Redesigning a minibinder against a sigma-70 domain protein

The target was an RNA polymerase sigma-70 region 2 domain-containing protein from Alteromonadales.

Target sequence: MSNNAKPLSTTQQVHQLFRTYKVDLVRNLRGIFGSGPPDPEDLVQEAFSKLLTHKNVDDIQHPKAYLTRAAVNMGLNHCTKYKQTESFIDSALESVGETLVTEDSPEDIYSLNERVASVSEAMNMLSDKQREIVIRCRIHGETYEQIRNNTGWSLADISRQLKSAMSILADASASEES

Starting binder sequence: SAIELLLELAKKATDEESYEAVKREAKKLVLRVAKKNDKEEMEELIEVLREIAKRYKDFPFVEIIDFYILFLDVELDR

Folding the sequences together gives this model.
């Protein structure tokens, strides 16, 4: 730290508060909002971003309490926006004769998160070649011909490697339960 | 369809709040479509998610979109 007589810029003060309180704030917000939506880490980041526009950060007497209240308020506002967005989609579906009938339980949401994470982690089990082929073919939608042109690998090898990679990813997706 | 509306929401995204809205709506649709296990809806959602990922290629929020694509593709092959 510089000597106490030198004022830090607002940005420097906010970064210092971020380092000090981030972990505790995320933990508190996770207790209130769960894993999301809204995502607790995103709420904390938003609260600190708003603090950058604050006139006198030095005057905040209880920074942790101030940031917690700000982040909670932003989370509640975000839930309102989320509900408004969902209502818009529901209204549009009604206008074209389509309706949402599925209600999601917290257990279903948690299970989905775990399964997506398992597939994501299984990407690390692939060889570098397999991973590139999956990214190009299944994520980016490249044809085998485009992959051959960009990589020099034969069409037969691309097909064989992709089949092997998808088997690994499928096993990972099927094995995860909370 | 709700899937087409997700694409329209993504096309309007210009800031962190709107990027987060896209992520949340995508997550809800992935959950719904995977529970329903409707092959046609899975294919439709994959195509829309690919369009979003292409549009926002270097943006950080796209990482989860890529994983949703991969998850649905794996589910479709089961």
């Amino acid at each position: 730290m510089s000597n106490n007589a030198k004022p830090l810029s607002t940005t420097q003060q906010v970064h210092q508060l971020f380092r000090t309180y981030k972990v505790d704030l995320v933990r508190n917000l996770r207790g209130i909002f769960g894993s999301g939506p809204p995502d607790p880490e995103d709420l904390v980041q938003e609260a600190f971003s708003k603090l950058l526009t604050h006139k006198n950060v030095d005057d905040i007497q209880h920074p942790k309490a101030y940031l917690t209240r700000a982040a909670v308020n932003m989370g509640l506002n975000h839930c309102t926006k989320y509900k408004q967005t969902e209502s818009f989609i529901d209204s549009a579906l009604e206008s074209v004769g389509e309706t949402l009938v599925t209600e999601d339980s917290p257990e279903d949401i948690y299970s989905l998160n775990e399964r997506v994470a398992s597939v994501s982690e299984a990407m690390n089990m692939l060889s570098d070649k397999q991973r590139e082929i999956v990214i190009r073919c299944r994520i980016h939608g490249e044809t085998y011909e485009q992959i051959r042109n960009n990589t020099g690998w034969s069409l037969a090898d691309i097909s064989r490697q992709l089949k092997s990679a998808m088997s690994i990813l499928a096993d990972a997706s099927a094995s995860e339960e909370s | 369809s709700a899937i087409e509306l997700l694409l329209e929401l993504a096309k309007k995204a210009t800031d962190e709040e709107s990027y987060e809205a896209v992520k949340r709506e995508a997550k809800k649709l992935v959950l719904r479509v995977a529970k329903k296990n409707d092959k046609e809806e899975m294919e439709e959602l994959i195509e829309v998610l690919r369009e979003i990922a292409k549009r926002y290629k270097d943006f950080p929020f796209v990482e989860i979109i890529d994983f949703y694509i991969l998850f649905l593709d794996v589910e479709l092959d089961r």

All structures and binding outcomes here came from computational prediction, and none was checked by experiment.

The first mutant, Asp66→Tyr in the binder's fourth helix, was predicted to bind better and became the parent sequence. The aspartate had rested against target Ile139, while the tyrosine reached both Ile139 and His140 as the binder shifted. An uncharged side chain probably suited the hydrophobic isoleucine better than a carboxylate did.

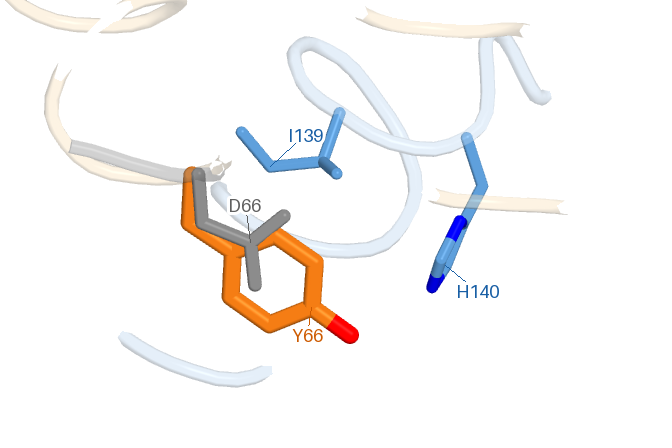
Asp66→Tyr beside target Ile139 and His140, with the old side chain in gray, the new one in orange and target residues in blue. In every panel, a dashed line is a polar contact in that particular model; the text follows the consensus of the predictions, so the two can differ.

With Phe67→Leu + Asp73→Gln, the modelled interface improved greatly, and both replacements were kept. Phe67 had touched target Ser120 and Met123, whereas leucine lay against Val116 and Ser120. Position 73 traded its salt bridge with target Arg138 for a hydrogen bond to that residue's backbone. The smaller leucine may have let the helix settle more snugly, but neither replacement was tested alone.

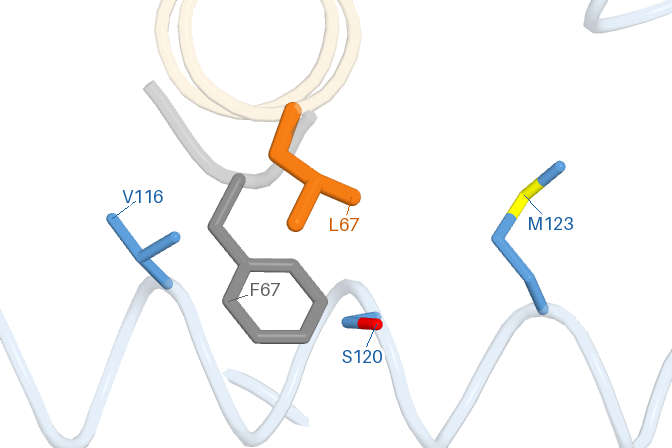
Phe67→Leu with target Val116, Ser120 and Met123.

Arg24→Tyr + Lys28→Asn + Arg32→Lys, all in the second helix, ranked about level with the parent sequence and was not kept. Positions 24 and 28 had no steady hold on the target before or after. Position 32 exchanged a salt bridge with target Glu103 for contact with Thr102, while staying positively charged.

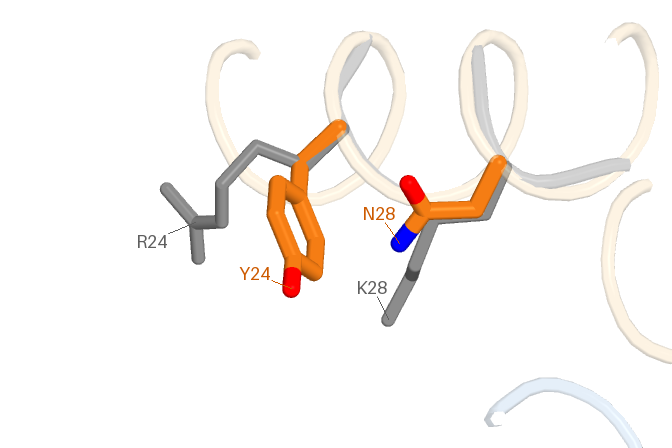
Arg24→Tyr and Lys28→Asn, with no target residue near enough to be drawn.

Lys27→Val made no real difference to the prediction, so the lysine stayed. Its hydrogen bond to target Asn113 gave way to glancing contact with Ile109 and Leu112. That bond was apparently dispensable, and valine may have been too short to gain much from the hydrophobic surface nearby.

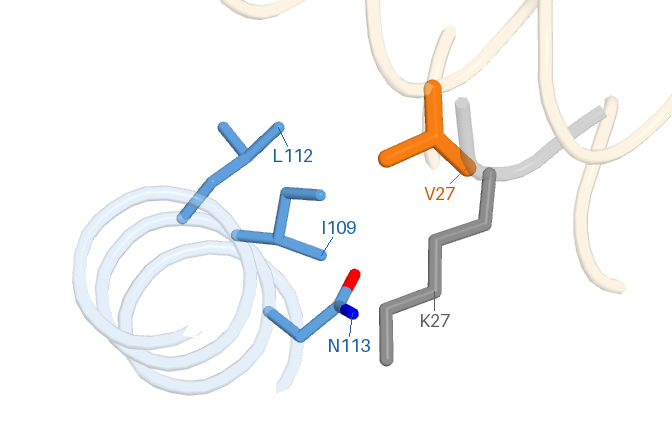
Lys27→Val with target Ile109, Leu112 and Asn113.

Arg32→Glu was predicted to be very harmful. The arginine had formed a salt bridge with target Glu103, and the glutamate found no stable partner. Since lysine had been tolerated here, the likely problem was a negative charge facing the target's acidic stretch around Glu103 and Asp104.

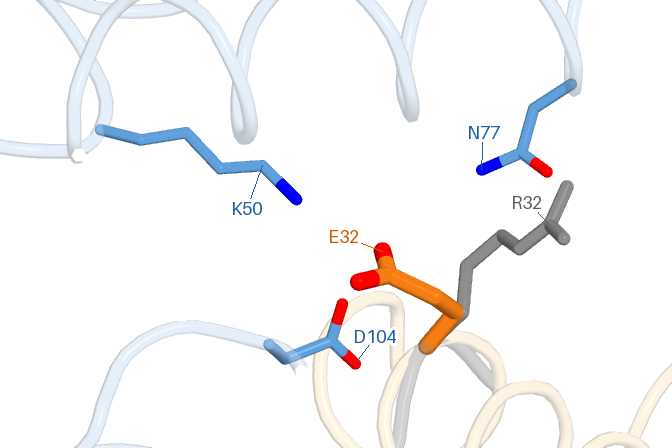
Arg32→Glu with target Lys50, Asn77 and Asp104.

Leu5→Ala + Lys27→Phe + Phe71→Ile ranked higher and became the parent sequence. Position 5, in the first helix, had no steady target contact in either form. Phe27 gave up the hydrogen bond to target Asn113 but spread across Ile109, Leu112 and Asn113. Ile71 kept the phenylalanine's partners, target Leu112, Arg115 and Val116. Fuller coverage of this hydrophobic face was a plausible explanation, though the credit could not be divided.

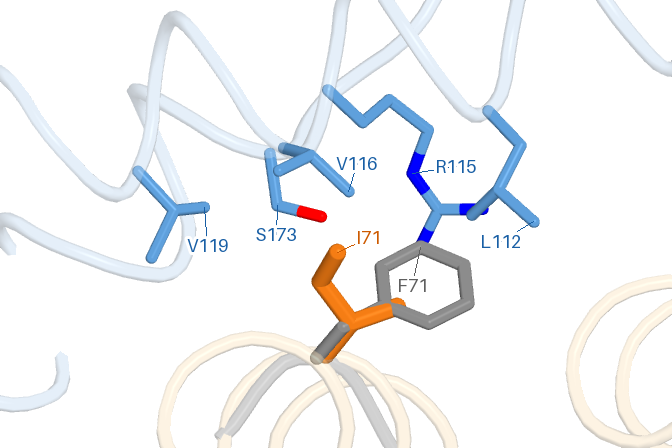
Phe71→Ile with target Leu112, Arg115, Val116, Val119 and Ser173.

The modelled interface deteriorated with Ile71→Ala. Where isoleucine had sat against target Leu112, Arg115 and Val116, alanine only grazed Val116 and Val119, and binder Leu67 also lost touch with Val119. The position seemed to need more hydrophobic bulk than a methyl group, so the isoleucine stayed.

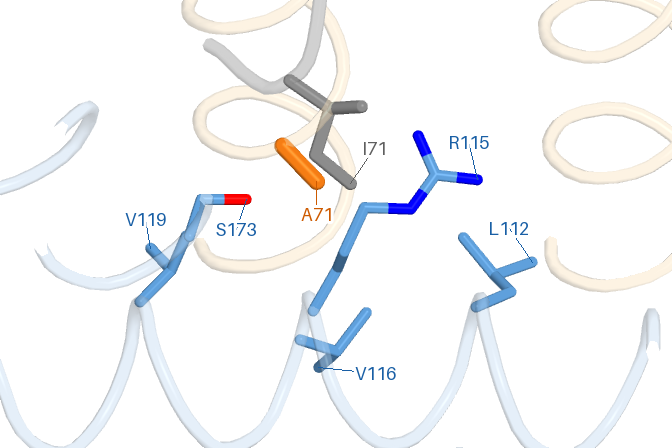
Ile71→Ala with target Leu112, Arg115, Val116, Val119 and Ser173.

The mutant Leu70→Phe + Glu75→Tyr + Arg78→His was predicted to bind far worse and was dropped. Leu70 had occupied a pocket formed by target Val119, Met123, Val134, Ile139 and Leu169, and phenylalanine no longer reached Leu169. Tyr75 made a hydrogen bond to target Arg115 in place of a salt bridge. His78, near the binder's tip, removed a positive charge from beside Arg115 and only brushed target Glu177. Binder Gln73 and Asp77 also lost polar links to target Arg138. The ring might have fitted the pocket poorly, but any of these replacements could have contributed.

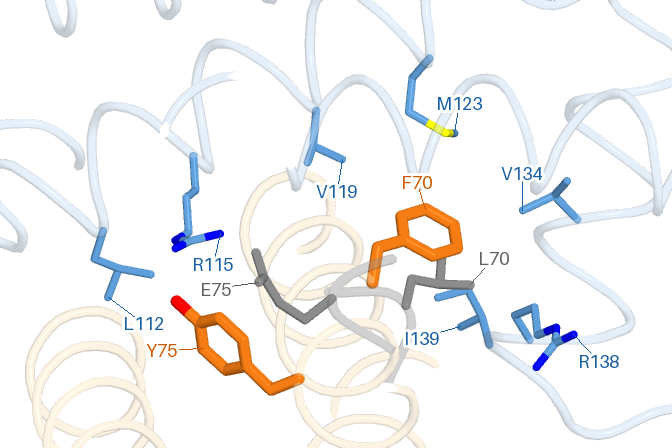
Leu70→Phe and Glu75→Tyr with target Leu112, Arg115, Val119, Met123, Val134, Arg138 and Ile139.

Gln73→Tyr + Glu75→Tyr was predicted to be harmless but no improvement, and the parent sequence stood. The tyrosines leaned on target Arg138 and Arg115, respectively, replacing hydrogen bonds and a salt bridge. Aromatic rings can lie well along arginine side chains, which may have compensated. This also made Tyr75 a less likely cause of the preceding mutant's decline.

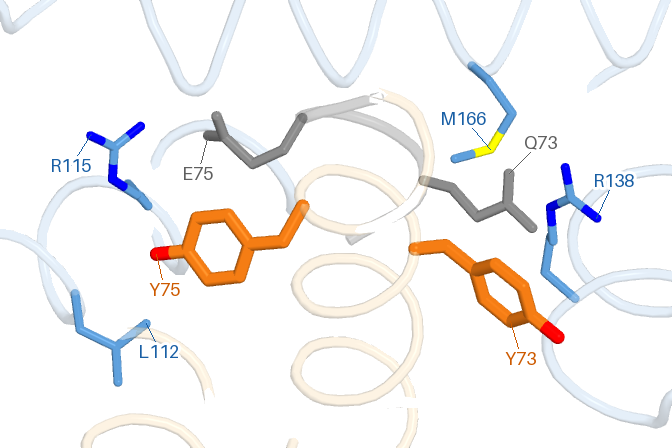
Gln73→Tyr and Glu75→Tyr with target Leu112, Arg115, Arg138 and Met166.

Arg50→Val + Tyr66→Met likewise left the ranking about unchanged and was set aside. Arg50, in the third helix, had hydrogen-bonded to the backbone of target Arg138 and Ile139, which valine scarcely reached. Methionine preserved the tyrosine's contact with Ile139, and binder Lys54 picked up target His140. Those hydrogen bonds thus looked replaceable, and position 66 did not appear to require a ring.

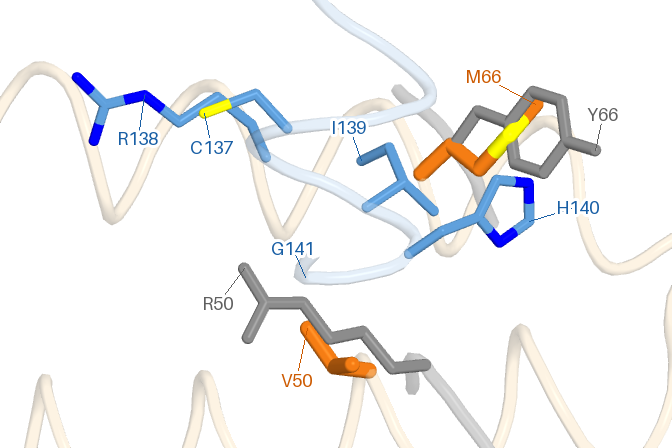
Arg50→Val and Tyr66→Met with target Cys137, Arg138, Ile139, His140 and Gly141.

Leu70→Lys ranked far lower, and no reliable bound arrangement emerged, so there were no new contacts to read. The leucine had been enclosed by the target's hydrophobic pocket. Burying a charge there would mean stripping away its water with little in return, which probably explained the result.

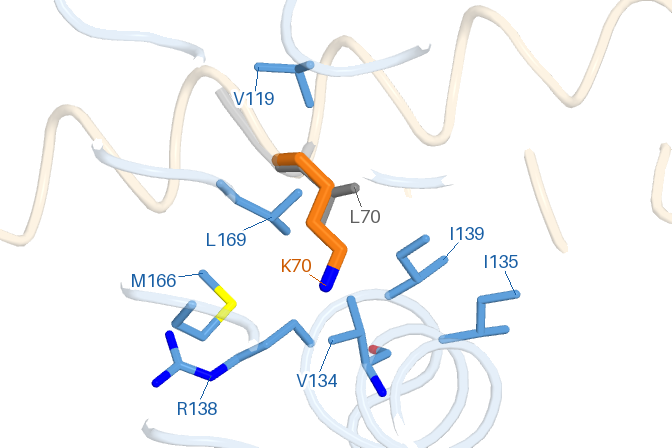
Leu70→Lys laid onto the parent's pose, with target Val119, Val134, Ile135, Arg138, Ile139, Met166 and Leu169.

Lys35→Trp was predicted to bind worse, so the lysine was retained. Tryptophan still touched target Asp108 but could not reproduce the lysine's salt bridge to it. At this acidic spot, a complementary charge seemed worth more than a large ring.

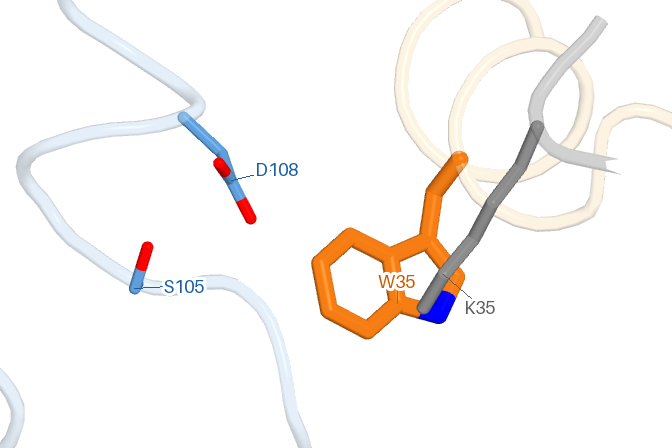
Lys35→Trp with target Ser105 and Asp108.

With Phe27→Lys + Leu70→Phe, the modelled interface deteriorated sharply, and neither replacement was kept. Lys27 regained its hydrogen bond to target Asn113 but abandoned Ile109 and Leu112. Phe70 touched all of the leucine's partners as well as target Arg138, yet binder Leu67 lost target Val116 and binder Asp77 lost its salt bridge to Arg138. Both mutants carrying Phe70 had now ranked far lower, suggesting that the ring displaced the helix, although it was never tested alone.

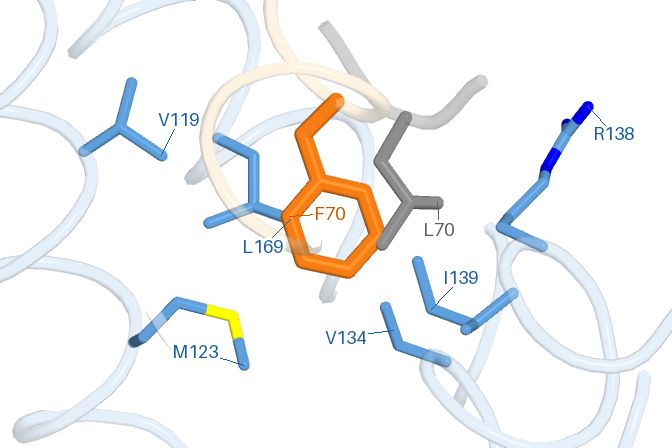
Leu70→Phe with target Val119, Met123, Val134, Arg138, Ile139 and Leu169.

Lys28→Phe was predicted to be helpful and entered the parent sequence. Lysine here, like the asparagine tried earlier, had made no steady contact, but phenylalanine reached target Asp104 and Ile109. It probably extended the hydrophobic patch formed by its binder neighbors Phe27 and Leu31.

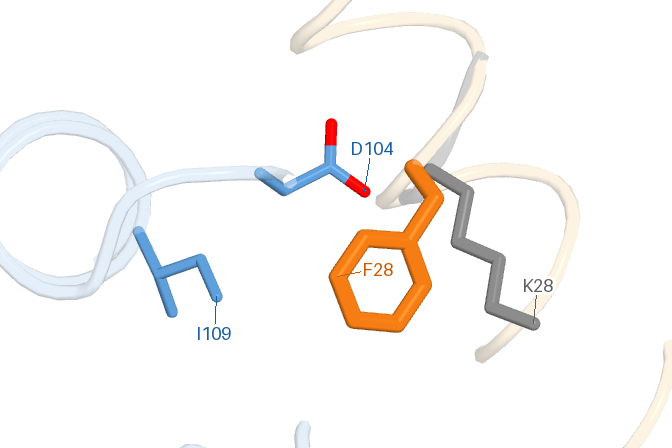
Lys28→Phe with target Asp104 and Ile109.

Ile64→Phe, in the fourth helix, ranked about the same and was not adopted. Isoleucine had only skimmed target Val116, and phenylalanine made no lasting contact. Extra bulk at this fringe position evidently had little to engage.

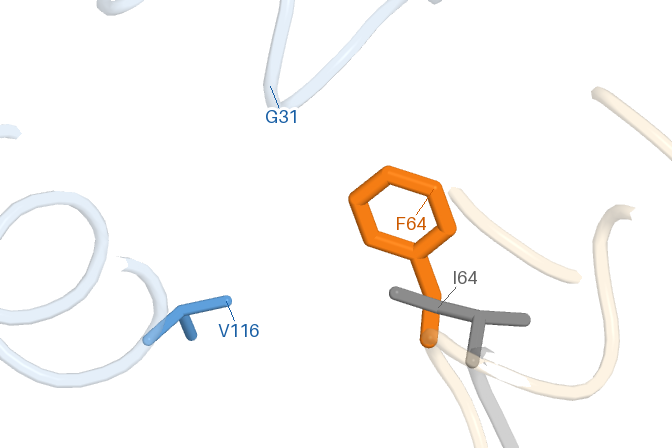
Ile64→Phe with target Gly31 and Val116.

Glu75→Asp was predicted to be neutral, leaving the parent sequence in place. The shorter acid kept the salt bridge to target Arg115, so this site appeared forgiving of side-chain length.

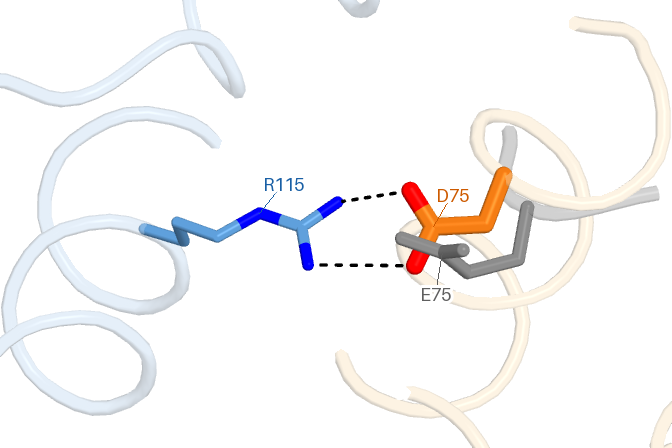
Glu75→Asp with target Arg115.

The best design overall was therefore the Lys28→Phe mutant, carrying Leu5→Ala + Lys27→Phe + Lys28→Phe + Asp66→Tyr + Phe67→Leu + Phe71→Ile + Asp73→Gln. It was predicted to bind far better than the starting binder, with a confidently modelled interface.

Final binder sequence: SAIEALLELAKKATDEESYEAVKREAFFLVLRVAKKNDKEEMEELIEVLREIAKRYKDFPFVEIIYLYILILQVELDR

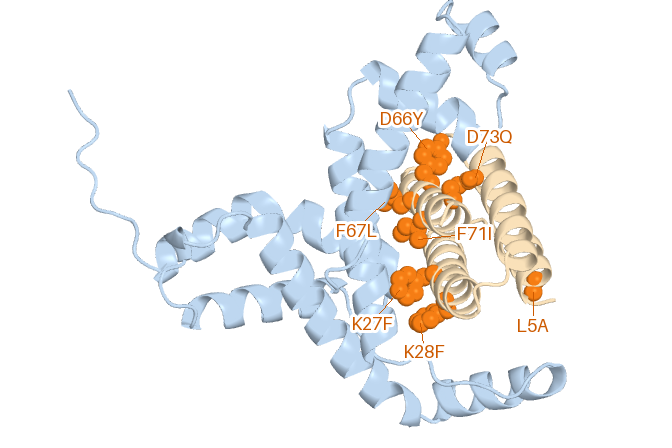
The final complex, with the target in pale blue, the binder in pale orange and side chains that differ from the start as orange spheres.

Taken together, the predictions favored a hydrophobic interface carried by the binder's second and fourth helices. They favored leucine at position 70, in the pocket around target Val119, Met123 and Leu169, and a substantial hydrophobic side chain at 71. Phenylalanine at 28 helped beside target Ile109, as did an uncharged residue at 66 against target Ile139. Phe27, Leu67 and Gln73 were favored too, though only as parts of combined replacements.

At the edge, the predictions favored positive charges at binder positions 32 and 35, facing the target's acidic stretch from Glu103 to Asp108, while positions 50, 64, 73 and 75 tolerated the alternatives tried. They argued against lysine and probably phenylalanine at 70, alanine at 71, an acid at 32, and trading the charge at 35 for bulk.